Target: an Lrp/AsnC ligand binding domain-containing protein from the Terrabacteria group.

Target sequence: MISAVILIEAEPSAIADLAERIVEIDRVSEVYSVTGEFDLVVMVRVNKHEDLADVVTGSIARLDGIRRTHSMVAFRSYRDADFAWDFD

Starting nanobody, numbered sequentially along the chain: QVQLVESGGGLVQAGGSLRLSCAASGYTSGIQWVGWYRQAPGKERELVAGIIISKGDTYYADSVKGRFTISRDNAKNTVYLQMNSLKPEDTAVYYCAAWVDNGILELYWGQGTQVTVSS

Computed backbone of the complex, before any changes:
Amino acid sequence: MISAVILIEAEPSAIADLAERIVEIDRVSEVYSVTGEFDLVVMVRVNKHEDLADVVTGSIARLDGIRRTHSMVAFRSYRDADFAWDFD
Amino acid sequence: QVQLVESGGGLVQAGGSLRLSCAASGYTSGIQWVGWYRQAPGKERELVAGIIISKGDTYYADSVKGRFTISRDNAKNTVYLQMNSLKPEDTAVYYCAAWVDNGILELYWGQGTQVTVSS
């Protein structure tokens, strides 16, 4: 299991629409609208690196309003044992 | 690390044709997607056409479907946009962009080429 973070700088008018569309992509677990240099933080979990390219080319690349990106692959994740997301 | 250079823009009459070229150099083996995007004055940059390099699958905006064709020449590391039946509303700066995998996927942009369609 590979976790990746994609930081997106977006056209201001596109931020909300991008977030809504990106969070619906399979393998995308979370999207945050943030302050600072980037506008969106996209959390991705895939089984292998090739699946990350498929997520981007099959879905994200077709969206309007992306100005630039900065991607990172996680070495390790840390989680509070009492904290869990369970979406109905 | 990847450079993209657009060419082929210019002034053309409505109903005419142009072919845009996007020549890639540098680390071209990592290119996974190439897309053509356009930005008209006062409008947001929008996807016009794209191609998934590994699969050859193509995508077109509804506004250009049937008129524009994206293609590639892998030997030349070049992606083309054939634009037929041009309309004044196609007037824009056209940019090529690529998603490149060099251990992480990142988006690279060309500098753009102007297309002007006169009535």

All structures and outcomes here are computed, and none comes from a binding measurement.

## Variant 1: Ile104→Thr

The starting nanobody is the first reference. Its CDR3 residue Ile104, which rests against the target's Ser71, Met72 and Val73, becomes Thr. The variant ranks higher and becomes the reference. Thr keeps the same contacts, so they do not explain the gain, though a smaller, more polar side chain may suit the spot beside Ser71.

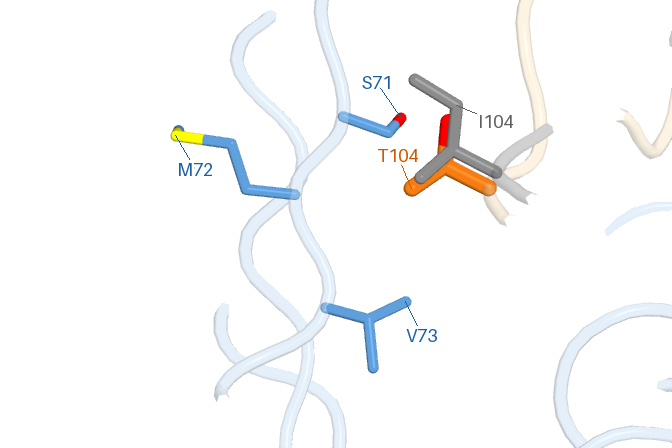
Ile104→Thr beside Ser71, Met72 and Val73, with the old side chain gray, the new one orange and target residues blue. Dashes in these pictures mark polar contacts in a single prediction; the discussion ignores those that don't recur across predictions.

## Variant 2: Gly103→Ile

Gly103, in CDR3, only grazes the target's His49 and Val73. With Ile here, predicted affinity falls sharply, and no reliable binding pose emerges. Glycine allows backbone angles that branched residues resist, so the loop may need it to turn.

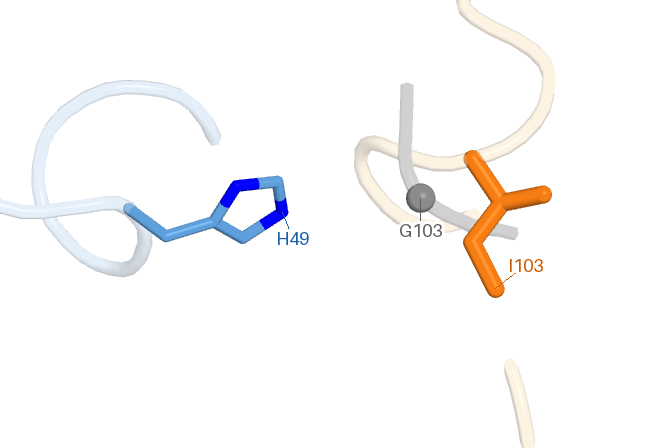
Gly103→Ile near target His49, overlaid on the earlier pose.

## Variant 3: Trp33→Asp

Trp33 in CDR1 lies against the target's helical residues Thr57, Ala61 and Arg62. Replacing it with Asp is expected to hurt badly, and the complex cannot be modelled with confidence. Asp could in principle pair with Arg62, but that probably cannot replace the broad packing surface of an indole ring.

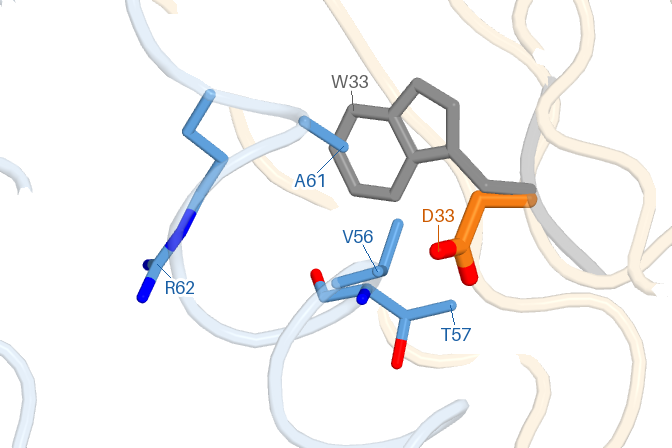
Trp33→Asp overlaid on the earlier pose, with target Val56, Thr57, Ala61 and Arg62.

## Variant 4: Ile52→Thr, Trp99→Arg, Leu107→Phe

Ile52 in CDR2 touches the target's Thr57. In CDR3, Trp99 covers the target's Val56, Ile60, Ala61 and Thr69, while Leu107 meets Ile66 and makes a backbone hydrogen bond to Thr69. The combination ranks far lower, without a dependable pose. Placing a charge on the largely nonpolar patch under Trp99 is a plausible cause, but the three effects cannot be separated.

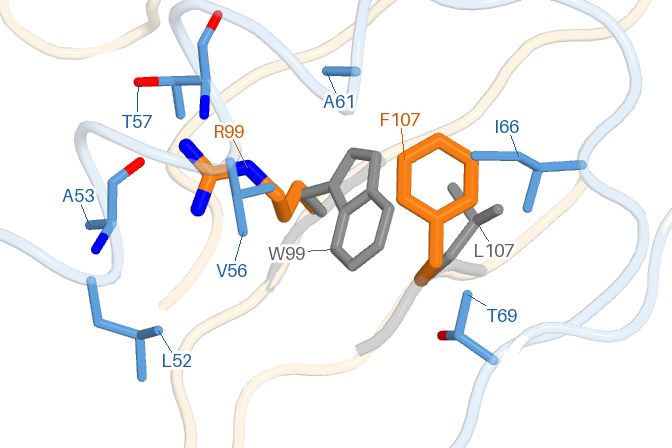
Trp99→Arg and Leu107→Phe overlaid on the earlier pose, near target Val56, Ala61, Ile66 and Thr69.

## Variant 5: Gln32→Glu, Tyr59→Phe, Glu106→Asp

Gln32 in CDR1 brushes the target's Ala53 and Thr57, and Tyr59 in CDR2 leans on Arg62. Glu106 in CDR3 lies along the target strand at His70 and Ser71, hydrogen bonding to Thr69 and the Ser71 backbone. Predicted affinity rises, and all three mutations join Thr104 in the reference.

Glu32 now packs against the target's Ala53, and Phe59 stays on Arg62. Asp106 keeps the earlier bonds, adds others to the Ser71 side chain and His70 backbone, and also packs against Thr69. Elsewhere, the binder's Asp101 loses target His49, and its Thr104 loses Met72. The shorter acid may fit the strand more snugly, although no mutation can be credited individually.

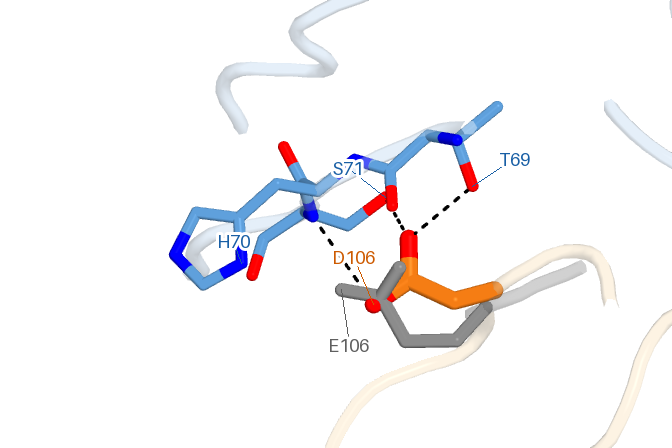
Glu106→Asp beside target Thr69, His70 and Ser71.

## Variant 6: Ile52→Thr

This time the binder's Ile52, which sits against target Thr57, changes alone. The variant ranks much lower. Thr52 hardly reaches Thr57, suggesting that the contact needs the extra length and nonpolar surface of Ile. This mutation may also have contributed to the result of variant 4.

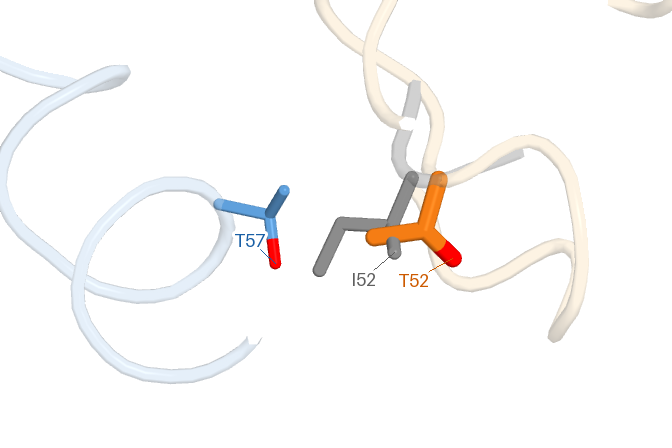
Ile52→Thr next to target Thr57.

## Variant 7: Gly103→Ile

The mutation from variant 2 returns in the updated reference, where Gly103 has no consistent contact with the target. Again it is expected to hurt severely, and the pose is uncertain. With no contact to lose, a change in loop shape is the likelier explanation.

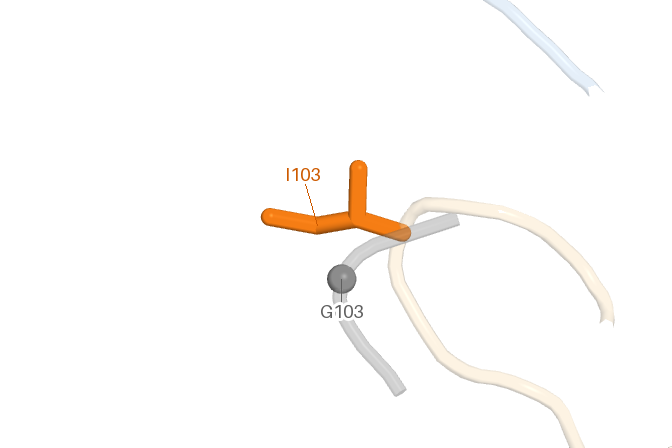
Gly103→Ile, with no target residue close enough to draw.

## Variant 8: Lys55→Arg, Trp99→Ser, Leu105→Ile

Lys55 in CDR2 forms a salt bridge with the target's Asp54. Trp99 covers the patch around target Val56 and Ile60, and Leu105 in CDR3 contacts Ala53 and Val56 while its backbone bonds to Ser71. Predicted affinity falls steeply, and no trustworthy pose is found. Arg keeps the charge and Ile stays nonpolar, so losing the Trp ring is the leading suspect, though it is not tested alone.

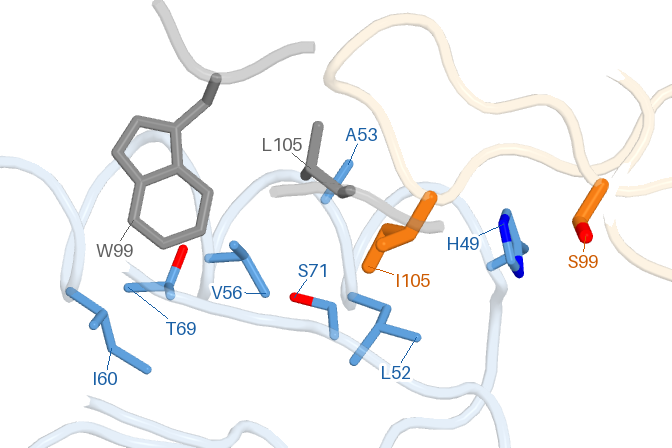
Leu105→Ile and Trp99→Ser near target Ala53, Val56, Ile60, Thr69 and Ser71.

## Variant 9: Leu107→Glu

The binder's Leu107 rests its side chain on Ile66, in a target loop, and bonds to Thr69 through its backbone. The Glu variant ranks far below the reference and cannot be placed reliably. Glu could still make the backbone bond, so the likely cost is putting a carboxylate against nonpolar Ile66.

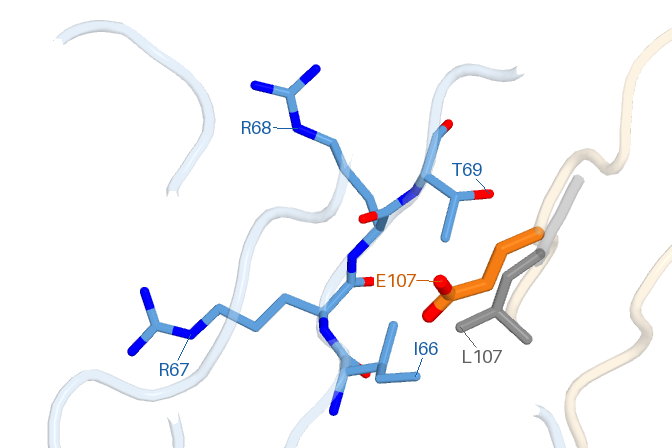
Leu107→Glu overlaid on the earlier pose, beside target Ile66, Arg67, Arg68 and Thr69.

## Variant 10: Phe59→Tyr, Asp106→Asn, Leu107→Phe

Phe59 contacts the target's Arg62, Asp106 hydrogen bonds to Thr69, His70 and Ser71, and Leu107 touches Ile66. Together, the mutations are expected to hurt greatly, and they leave the binding mode unresolved. Tyr59 was tolerated in earlier references, which points toward the lost charge at 106 or the bulkier ring at 107.

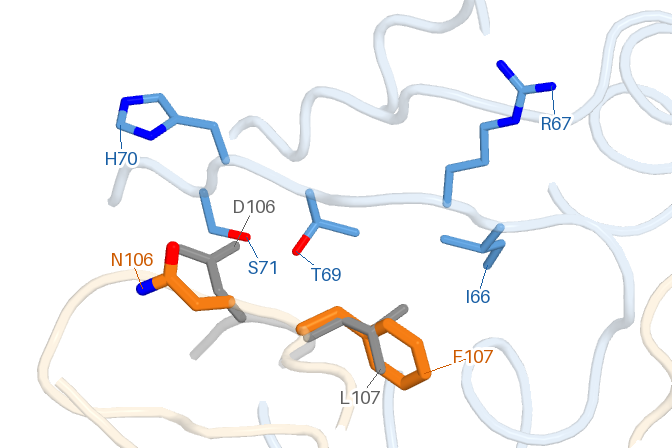
Asp106→Asn and Leu107→Phe overlaid on the earlier pose, near target Ile66, Thr69, His70 and Ser71.

## Variant 11: Asp106→Thr

Only Asp106 changes, the binder residue bonded along the target strand from Thr69 to Ser71. Predicted affinity falls a long way, with no convincing pose. A single hydroxyl probably cannot reproduce the hydrogen bonds that a carboxylate accepts through its two oxygens.

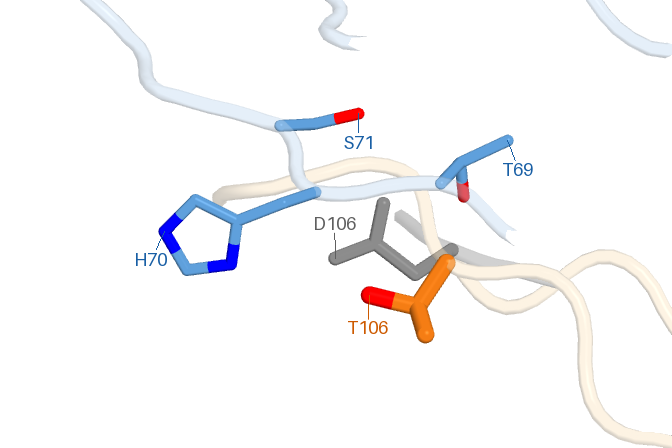
Asp106→Thr overlaid on the earlier pose, with target Thr69, His70 and Ser71.

## Variant 12: Trp99→Leu, Asp106→Gly, Leu107→Glu

These CDR3 positions span both target surfaces: Trp99 lies mainly on helical Val56, Ile60 and Ala61, Asp106 on the strand, and Leu107 on nearby Ile66. The variant ranks much lower and has no well-defined pose. Glu107 was already damaging alone, so the result says little about whether Leu can stand in for Trp99.

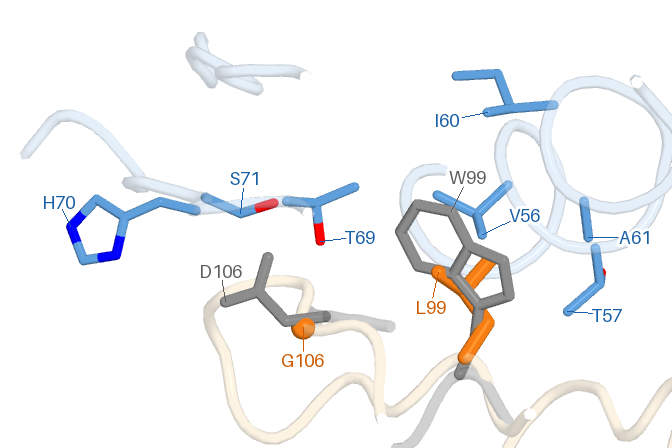
Trp99→Leu and Asp106→Gly overlaid on the earlier pose, near target Val56, Ile60, Ala61, Thr69 and Ser71.

## Variant 13: Ile52→Leu, Leu105→Pro, Asp106→Asn

Ile52 meets the target's Thr57, Leu105 touches Ala53 and Val56 and bonds to Ser71 through its backbone, and Asp106 holds the strand. This set is expected to hurt considerably, and its placement is unreliable. Proline has no backbone NH and restricts the chain, which could disturb pairing with the strand, but either other mutation may contribute.

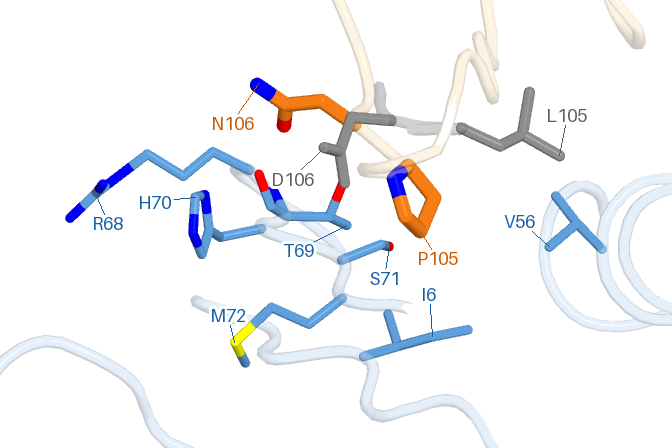
Asp106→Asn and Leu105→Pro overlaid on the earlier pose, near target Val56, Thr69, His70 and Ser71.

## Variant 14: Trp33→Phe, Phe59→Arg, Leu107→Tyr

Trp33 now contacts the target's Ala61 and Arg62, Phe59 also lies on Arg62, and Leu107 sits on Ile66. Predicted affinity falls heavily, and no credible pose results. Arg59 might repel the target's Arg62, Phe33 offers less surface, and Tyr107 may crowd Ile66. Their shares of the loss are unknown.

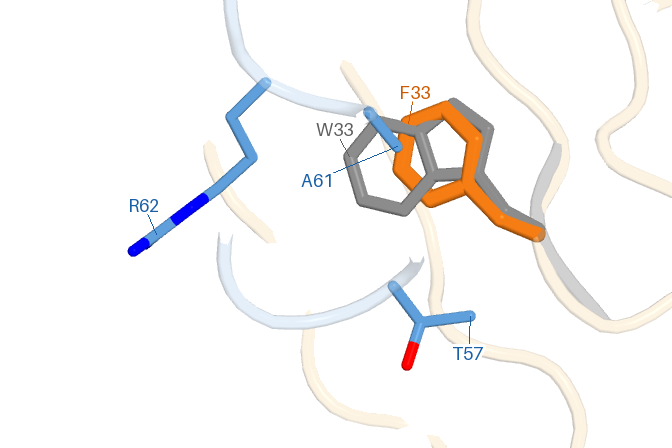
Trp33→Phe overlaid on the earlier pose, with target Thr57, Ala61 and Arg62.

## Variant 15: Thr104→Pro

The binder's Thr104 touches the target's Ser71. With Pro in its place, the design ranks far lower and its pose becomes doubtful. Both Ile and Thr were accommodated here, so proline's rigid backbone is a more likely problem than the loss of a particular side chain.

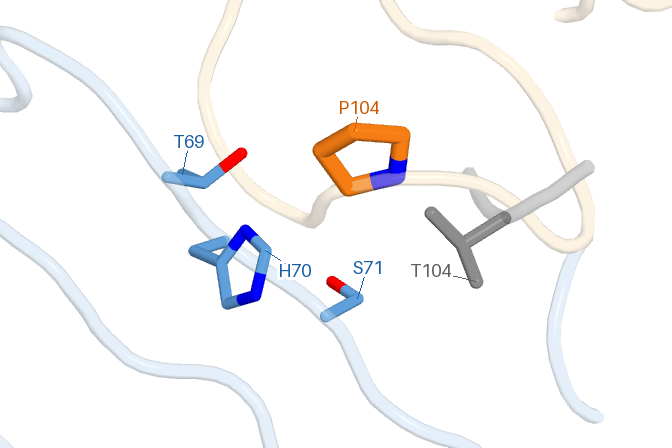
Thr104→Pro overlaid on the earlier pose, beside target Thr69, His70 and Ser71.

## Variant 16: Asp106→Gly

This mutation removes the side chain that Asp106 presents to the target's Thr69, His70 and Ser71. A large fall in predicted affinity follows, with no settled pose. Backbone contacts alone seem insufficient, and glycine may also loosen this stretch of CDR3.

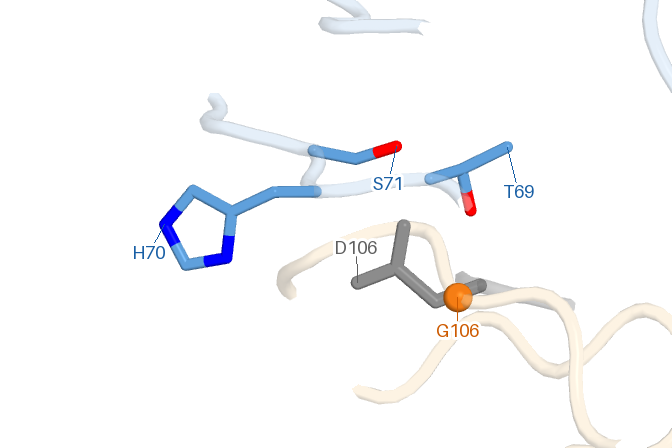
Asp106→Gly overlaid on the earlier pose, with target Thr69, His70 and Ser71.

## Variant 17: Ile52→Arg, Lys55→Gln, Asp106→Glu

Ile52 rests on the target's Thr57, Lys55 pairs with Asp54, and Asp106 bonds to the strand. The variant ranks far lower, and the model cannot place it securely. Glu106 was compatible with the earlier references, so suspicion falls on CDR2, where Arg replaces a compact nonpolar residue and Gln cannot form the salt bridge.

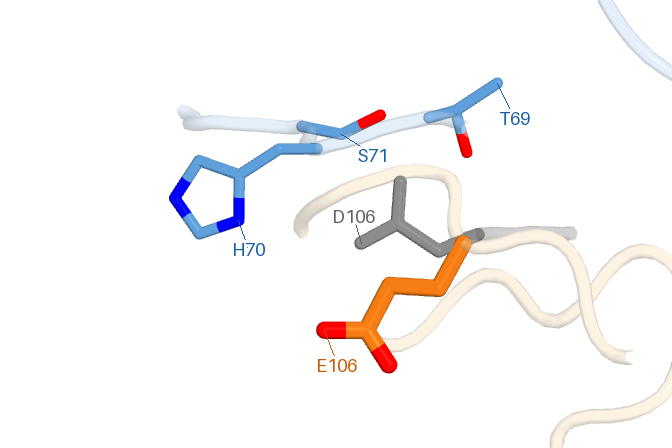
Asp106→Glu overlaid on the earlier pose, with target Thr69, His70 and Ser71.

## Variant 18: Asp106→Ser

A small hydroxyl side chain replaces the binder's Asp106 opposite target Thr69, His70 and Ser71. The mutation is expected to hurt a great deal, and no clear pose remains. Ser lacks the branching of Thr yet also fares poorly, supporting the inference that the carboxylate is what matters.

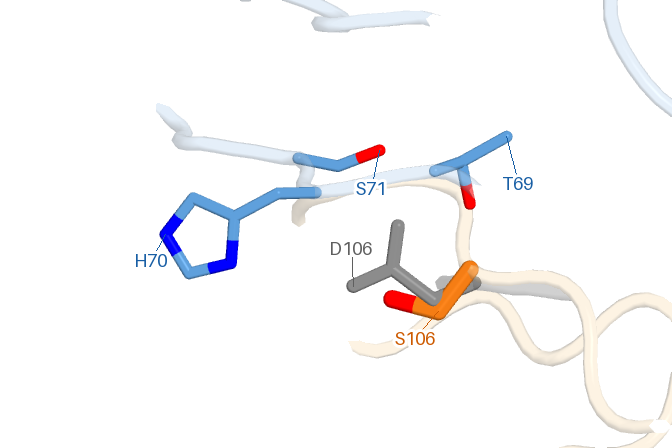
Asp106→Ser overlaid on the earlier pose, with target Thr69, His70 and Ser71.

## The resulting design

Variant 5 is the best overall, carrying Gln32→Glu, Tyr59→Phe, Ile104→Thr and Glu106→Asp. It ranks far higher than the starting nanobody, and its predicted interface is moderately confident.

Final sequence: QVQLVESGGGLVQAGGSLRLSCAASGYTSGIEWVGWYRQAPGKERELVAGIIISKGDTFYADSVKGRFTISRDNAKNTVYLQMNSLKPEDTAVYYCAAWVDNGTLDLYWGQGTQVTVSS

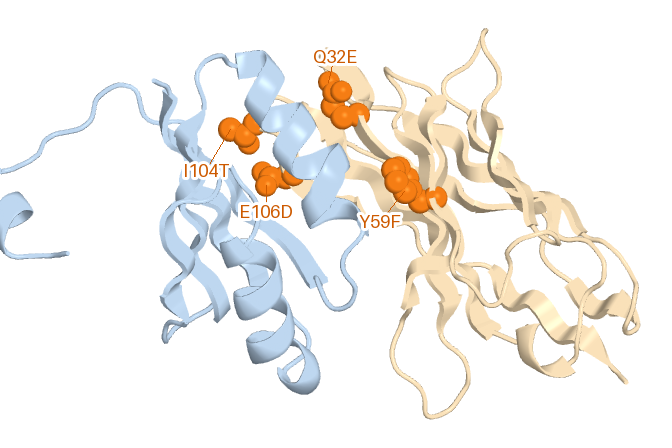
The final complex, with the target pale blue, the binder pale orange and the mutated side chains as orange spheres.

## What this target wants

Along the target strand at Thr69 to Ser71, the predictions favor backbone hydrogen bonds from binder positions 105 and 107, with an acid between them. The best design has Asp106, and Glu is tolerated in earlier ones. Gly103 appears to shape the loop, and Thr is preferred to Ile at 104.

On the target's helical surface, they favor large aromatics at binder positions 33 and 99, Phe or Tyr at 59, nonpolar Ile52 and Leu105, and Lys55 opposite Asp54. Leu107 covers the target's Ile66. Evidence for 55, 59, 99 and 105 comes only from contacts and combined mutations. The framework residues Tyr37, Glu44, Leu47 and Trp109 hydrogen bond to the target's Ala61, Ser13, Asp64 and Arg67, respectively, but were never varied.

The predictions argue against acids at 33 or 107, Thr at 52, Ile at 103, Pro at 104, and trading the carboxylate at 106 for Thr, Ser or Gly.